# Fitting a minibinder to tRNA pseudouridine synthase C

The binder covers a surface made of one helix face and several loops, rich in arginine, lysine and histidine, with acidic and hydrophobic residues among them. This surface belongs to the target, tRNA pseudouridine synthase C from Verrucomicrobiota. The binder is a helical minibinder of 91 residues.

Target sequence: MHLPIIYQDEDYVAIDKPPGLLVHRTQLDAYATQFALQILRDQIGQEVFPCHRLDRPTSGILLFALNQDALRFAQNQFVEKTTHKEYHAVVRGWTPASGEIDYDLRSEDNPTKSKSAQTRYTRVSRCQLELPVGRYPTARFSLLKLIPLTGRKHQLRRHMAHIRHPILGDTCHGDSTQNRFLREHFGVQRLLLRATRLEIEAPNHATRLQLEAPRACEFNQLIAALKLP

Starting binder sequence: GSDDDEERIQKAIEEFQELLIEFFESEDDDDEDILRELFDLLKENKVSFKSKALKGFDPQKSSFEDFADFDNDELTFVQFAFEEDLKKQAN

Co-folded model of the target and the binder:
Amino acid sequence: MHLPIIYQDEDYVAIDKPPGLLVHRTQLDAYATQFALQILRDQIGQEVFPCHRLDRPTSGILLFALNQDALRFAQNQFVEKTTHKEYHAVVRGWTPASGEIDYDLRSEDNPTKSKSAQTRYTRVSRCQLELPVGRYPTARFSLLKLIPLTGRKHQLRRHMAHIRHPILGDTCHGDSTQNRFLREHFGVQRLLLRATRLEIEAPNHATRLQLEAPRACEFNQLIAALKLP
Amino acid sequence: GSDDDEERIQKAIEEFQELLIEFFESEDDDDEDILRELFDLLKENKVSFKSKALKGFDPQKSSFEDFADFDNDELTFVQFAFEEDLKKQAN
């Protein structure tokens, strides 16, 4: 198994993580966690350290450090929120052209506690397919660019669900009727969320790294099939 | 340190990693019980680090409420700081 490398220098490696591949290792999900970190370590022949995380079903840019100094340099930026992160998502329905979601995310275990979370979005395109879905005579979707300003657990998925535009293919926070529609008509059985851009400072470099996920990818083929220009 | 220290440290590192992954993979949106177990591991293992990036968080003096408010990036930072400090304790 080979992970697509987007970028590599003496300090960092960035991959295009496939959907359903875990970043980390545990006995609870040990074989899936082995895919990202272990595969990359074996592929490039040295230890790698994840600088940040993506949800298991999310595809796209994942950054690893090749040494401890590089790791700390990157982690400080993620923690201090000085990176720039962009995602693309296909969501149910037609959203406004842009918006800000400033909605605290709460725990089911302690519903009186919530944690601040902020997401901005802009609509790249939208579509209407002349195929019925559930009680609706047509299917409507939007392609969004999402910019998370915080990094709460499942934040983009939960925020889009909150505004009633859940991300397609999301089995935890999504709409099962819409997900079944995608599977039956398009063969899609994945979360339609992709980390598309990461901007971060690197040590010993004069300019920021500007990492972009490959445009030639399954996600964009699905976008085209859904008529989302 | 000793072979016993290395075994204890490796077990603690693995326990922290497993709890953190359980937290991220849990269907519960926020699982405070797991966060409290993680925080207890920092205290039980006498972990000591200081980071301006974590707004002055001190594992031995700061409250659980401060720790529980950390996001994914802050928790990932704590994971590596935890591992680094435990390895220093072994030497």

All structures and outcomes here come from computation, and none from experiment. Each trial alters the running best, initially the starting binder, and is compared with it.

## Trial 1: D to K at position 28

Q: The binder's loop residue D28 lies near the target's E108 and D109, and its backbone hydrogen-bonds to K153. Does the D to K variant weaken or strengthen the association with the target?

A: It is predicted to strengthen it. K28 keeps the backbone bond and forms a salt bridge with the target's D109, while the binder's D29 gains a backbone hydrogen bond to E108. Replacing repulsion with attraction beside this acidic loop probably explains the gain. The variant becomes the running best.

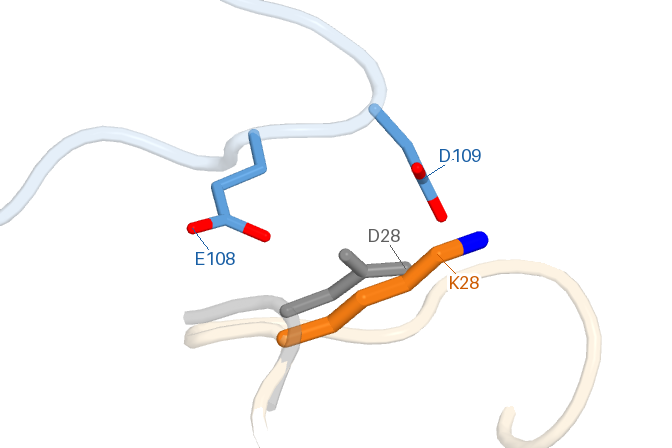
D to K at position 28, with the old side chain in gray, the new one in orange and the target's E108 and D109 in blue. Each close-up shows one of several predicted models, with close polar atoms joined by dashes; only those that persist from model to model count as bonds in the text.

## Trial 2: I to T at position 21

Q: I21, in the binder's first helix, rests against the target's H24 and T26. Does changing it to T reduce the binder's affinity?

A: No, predicted affinity stays about as it is. The smaller T21 touches only T26. Among other shifts, the binder's E25 loses a salt bridge with the target's R56 and gains contact with L22. Isoleucine's hydrophobic bulk seems dispensable here. The running best stays.

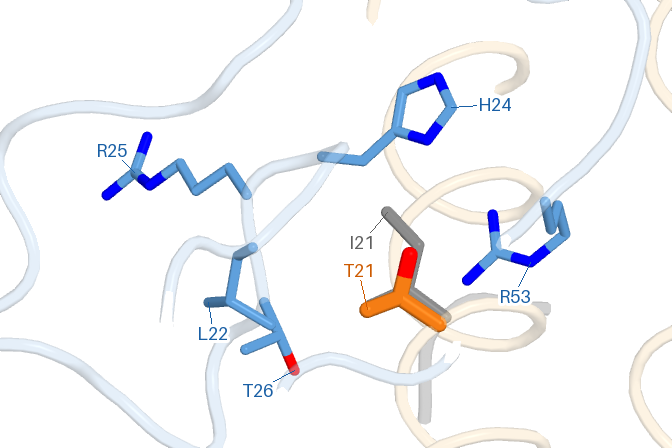
I to T at position 21, with the target's L22, H24, R25, T26 and R53.

## Trial 3: I to T at position 21 and T to L at position 76

Q: The binder's I21 contacts the target's H24 and T26, while T76, in its fourth helix, grazes the target's C51 and Q75. How do T at 21 and L at 76 together look for binding?

A: Promising: predicted binding improves. T21 makes no consistent contact in this model, and L76 settles against the target's H52. Since the change at 21 makes little difference alone, leucine is the likely source of the gain, perhaps because it offers more nonpolar surface to the histidine. Both changes enter the running best.

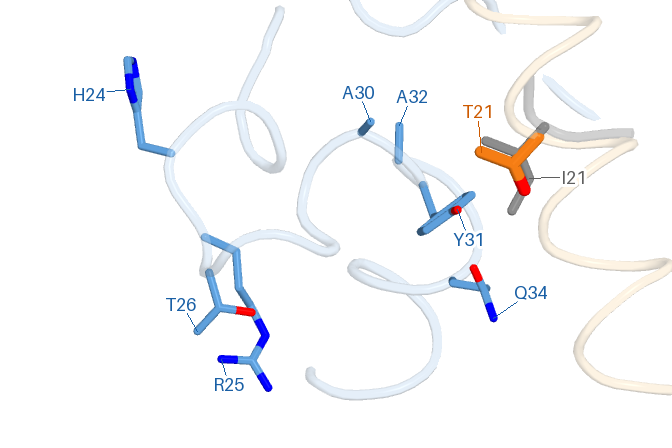
I to T at position 21, with target residues including H24, R25, T26 and Y31.

## Trial 4: T to D at position 21

Q: The binder's T21 has no stable partner on the target. Does the T to D variant weaken or strengthen the association?

A: It does neither appreciably in the model. D21 touches and hydrogen-bonds to the target's H24. Meanwhile the binder's N72 gains contact with the target's K153 but loses contact with R53 and a hydrogen bond to G151, so gains and losses may cancel. The running best keeps T21.

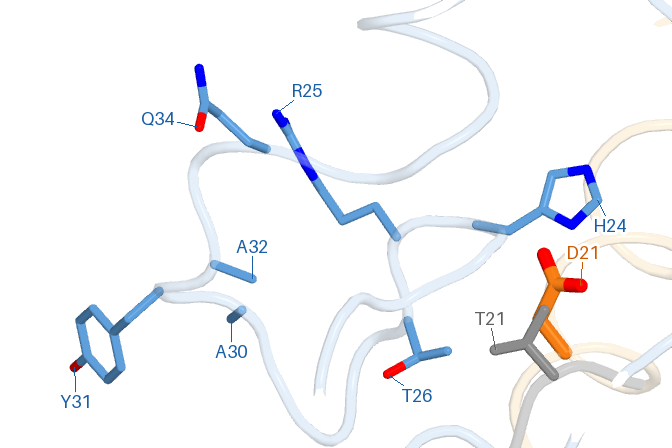
T to D at position 21, with target residues including H24, R25, T26 and Y31.

## Trial 5: E to Y at position 27

Q: The binder's loop residue E27 only brushes the target's C172. Does changing it to Y reduce affinity?

A: No, computed affinity is about the same. Y27 makes only glancing contact with the target's E108, which suggests that the ring finds little surface to lie against. The change is not carried forward.

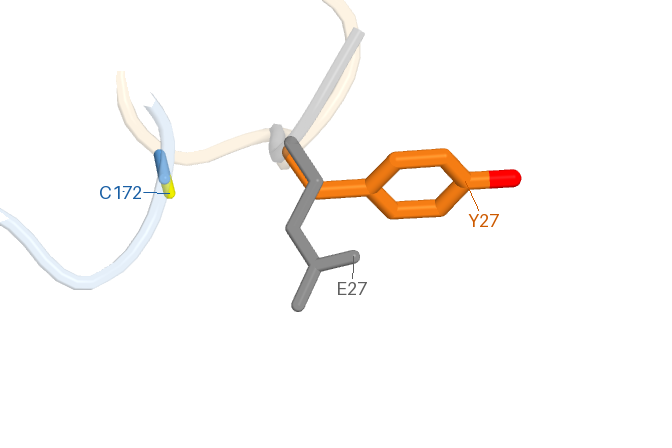
E to Y at position 27, with the target's C172.

## Trial 6: F to M at position 77

Q: F77, in the binder's fourth helix, sits against the target's V79. How does a change to M look for binding?

A: Unremarkable, with predicted binding essentially unchanged. M77 reaches the target's Q75 and N76 as well as V79. Either hydrophobic side chain appears to cover the valine adequately, and touching more residues brings no clear benefit. The running best keeps F77.

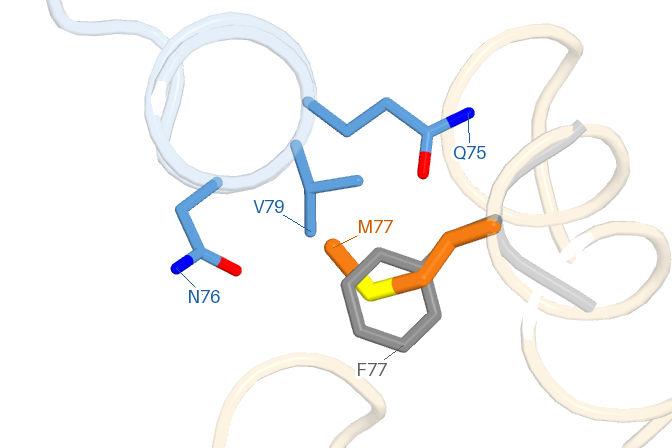
F to M at position 77, with the target's Q75, N76 and V79.

## Trial 7: F to D at position 70 and F to Q at position 77

Q: The binder's loop residue F70 lightly touches the target's R152, and its F77 covers the target's V79. Does the variant with D70 and Q77 weaken or strengthen the association?

A: It is predicted to weaken it greatly. The variant cannot be placed reliably on the target, so its contacts are unknown. F70 may support the binder's own fold, and glutamine may suit the valine poorly, but the two effects cannot be separated. Neither change is kept.

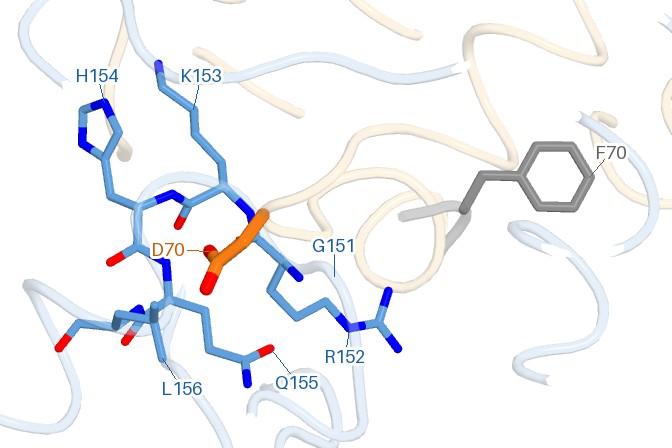
F to D at position 70, with the variant laid onto the earlier design's pose beside the target's G151 through L156.

## Trial 8: A to L at position 81

Q: A81, in the binder's fourth helix, makes no lasting contact with the target. Does changing it to L reduce affinity?

A: No, it raises the predicted affinity. L81 just reaches the target's R72. The binder's F77 gains contact with the target's N76, while its F23 stops packing against K153. These contacts do not clearly explain the gain, though leucine might help seat the helix. The variant becomes the running best.

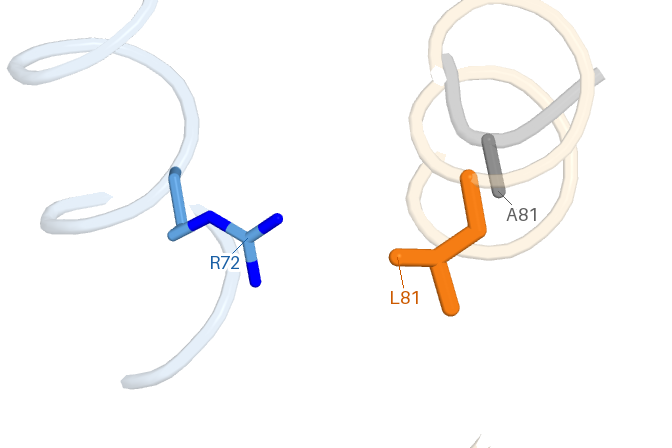
A to L at position 81, with the target's R72.

## Trial 9: D to W at position 69

Q: D69, in the binder's third helix, holds the target's R152 through a salt bridge and a backbone hydrogen bond. How does a change to W look for binding?

A: Poor; modelled binding deteriorates. W69 keeps the backbone bond and lies against the target's S114 and K115, but the salt bridge is gone. The added packing, even with new polar contacts elsewhere, apparently cannot replace a negative charge beside this arginine. The running best keeps D69.

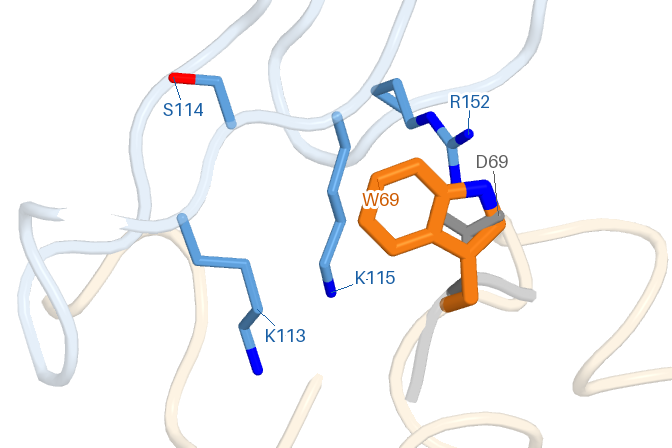
D to W at position 69, with the target's K113, S114, K115 and R152.

## Trial 10: E to T at position 25 and E to K at position 32

Q: E25, in the binder's first helix, touches the target's L22 and forms a salt bridge with R53. E32, in its second helix, makes a backbone hydrogen bond to the target's D109. Do T at 25 and K at 32 reduce affinity?

A: Yes, they are predicted to reduce it. T25 still touches L22 but loses the salt bridge, and K32 loses the hydrogen bond and merely skims the target's S107 and N110. Either loss could be responsible, since neither change is tested alone. The running best stays.

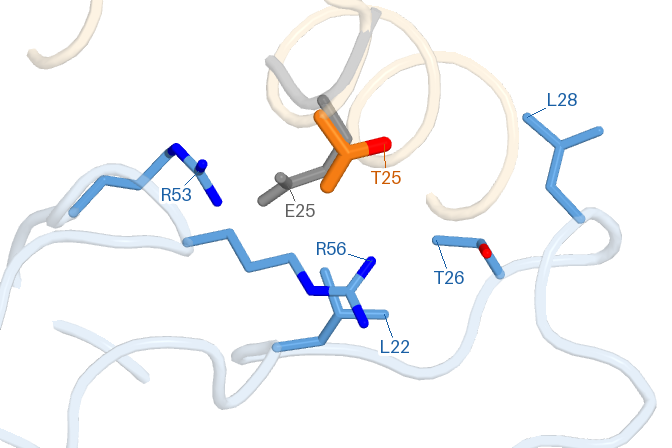
E to T at position 25, with the target's L22, T26, L28, R53 and R56.

## Trial 11: L to M at position 35

Q: L35, in the binder's second helix, has only slight contact with the target's K115. Does the L to M variant weaken or strengthen the association?

A: It is expected to do neither. M35 has no consistent target contact, and exchanging similar hydrophobic residues at the edge of the interface probably matters little. Elsewhere the binder's E65 gains a salt bridge with the target's K113, and its D73 loses one with K81. The change is not kept.

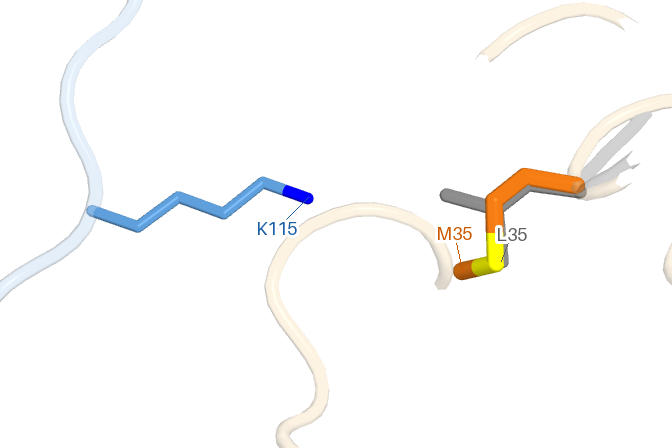
L to M at position 35, with the target's K115.

## Trial 12: A to I at position 53

Q: The binder's loop residue A53 rests on the target's E80. How does a change to I look for binding?

A: Unremarkable, with computed binding about the same. I53 spreads across the target's N76, V79 and E80, but covering this partly polar surface may earn little. The running best keeps A53.

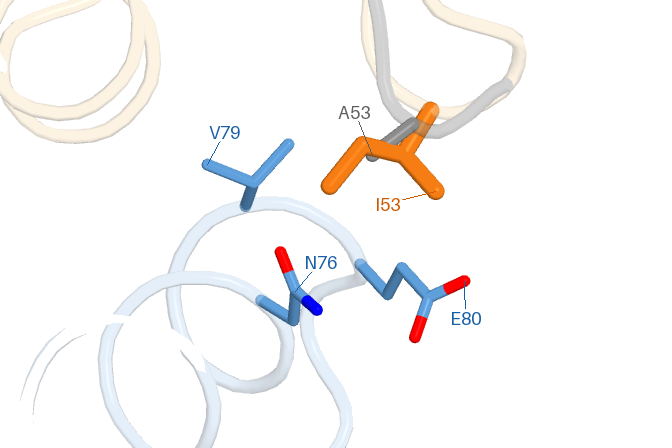
A to I at position 53, with the target's N76, V79 and E80.

## Trial 13: D to L at position 71 and F to Y at position 80

Q: The binder's loop residue D71 forms a salt bridge with the target's K81 and lies against G151 and R152. F80, in the binder's fourth helix, contacts the target's Q68, L71 and R72. Does the variant with L at 71 and Y at 80 weaken or strengthen the association?

A: It weakens it greatly in the model. The new leucine makes only a backbone hydrogen bond to R152, and Y80 retains only R72. The binder's D73 also loses its contact with the target's V79 and its salt bridge with K81. Lost charge pairing and reduced packing are both plausible causes, which this trial cannot separate. Neither change is kept.

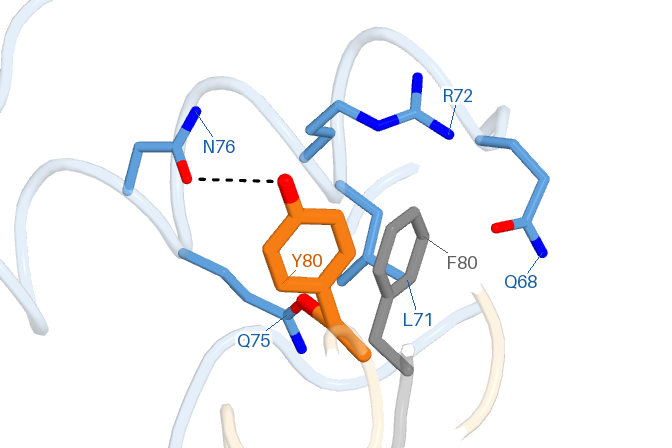
F to Y at position 80, with the target's Q68, L71, R72, Q75 and N76.

## Trial 14: D to A at position 71

Q: The binder's D71 pairs with the target's K81 and touches G151 and R152. Does changing it to A reduce affinity?

A: Yes, predicted affinity falls sharply. A71 still touches G151 and R152, but the target's K81 loses its salt bridges to both binder positions 71 and 73, as in the leucine-containing variant. The shared loss suggests that the negative charge at 71 anchors this region. The running best keeps D71.

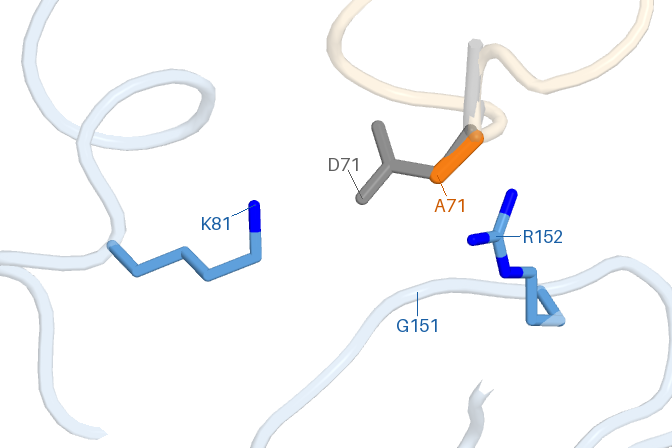
D to A at position 71, with the target's K81, G151 and R152.

## Trial 15: K to N at position 52

Q: The binder's loop residue K52 has no regular contact with the target. How does a change to N look for binding?

A: Unremarkable, with predicted binding much as before. N52 finds no partner either, probably because it lies outside the interface. The running best stays.

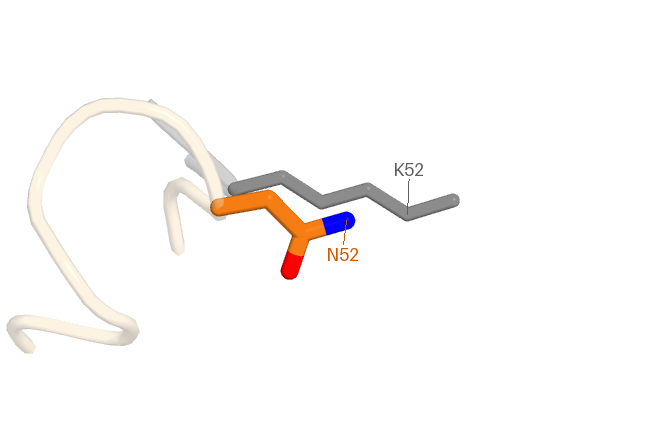
K to N at position 52, with no target residue close enough to be drawn.

## Trial 16: E to Y at position 84

Q: E84, in the binder's fourth helix, forms a salt bridge with the target's R72. Does the E to Y variant weaken or strengthen the association?

A: It is predicted to do neither. Y84 loses the bridge and makes no stable contact in its place. The pair may contribute little, as is common for salt bridges exposed to water. The running best keeps E84.

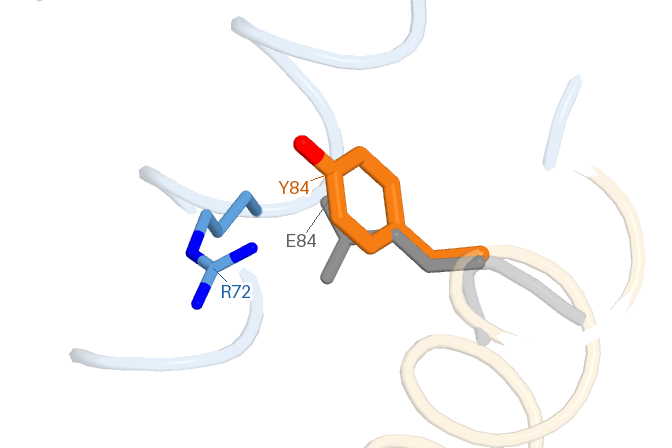
E to Y at position 84, with the target's R72.

## The final design and what the target wants

The overall best comes from trial 8 and is predicted to bind far better than the start. It carries I to T at position 21, D to K at position 28, T to L at position 76 and A to L at position 81.

Final binder sequence: GSDDDEERIQKAIEEFQELLTEFFESEKDDDEDILRELFDLLKENKVSFKSKALKGFDPQKSSFEDFADFDNDELLFVQFLFEEDLKKQAN

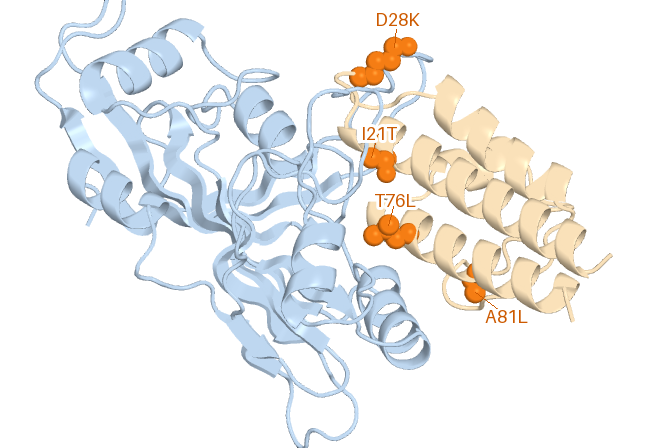
The whole final complex, with the target in pale blue, the binder in pale orange and side chains that differ from the start as orange spheres.

The predictions favor charges matched to each part of the surface. Binder positions 71 and 69 suit aspartate, facing the target's K81 and R152, while position 28 suits lysine, facing the target's D109. Glutamate at 25, paired with the target's R53, may matter too.

Along the binder's fourth helix, the predictions favor hydrophobic side chains: leucine at 76 against the target's H52, leucine at 81 near R72, and phenylalanine or methionine at 77 over V79. Binder positions 21, 27, 35, 52, 53 and 84 tolerate the changes tried.

The predictions argue against removing the negative charge at binder position 69 or especially 71, and against placing one at 28. They also disfavor making 70 and 77 polar together, or replacing the glutamates at 25 and 32 together.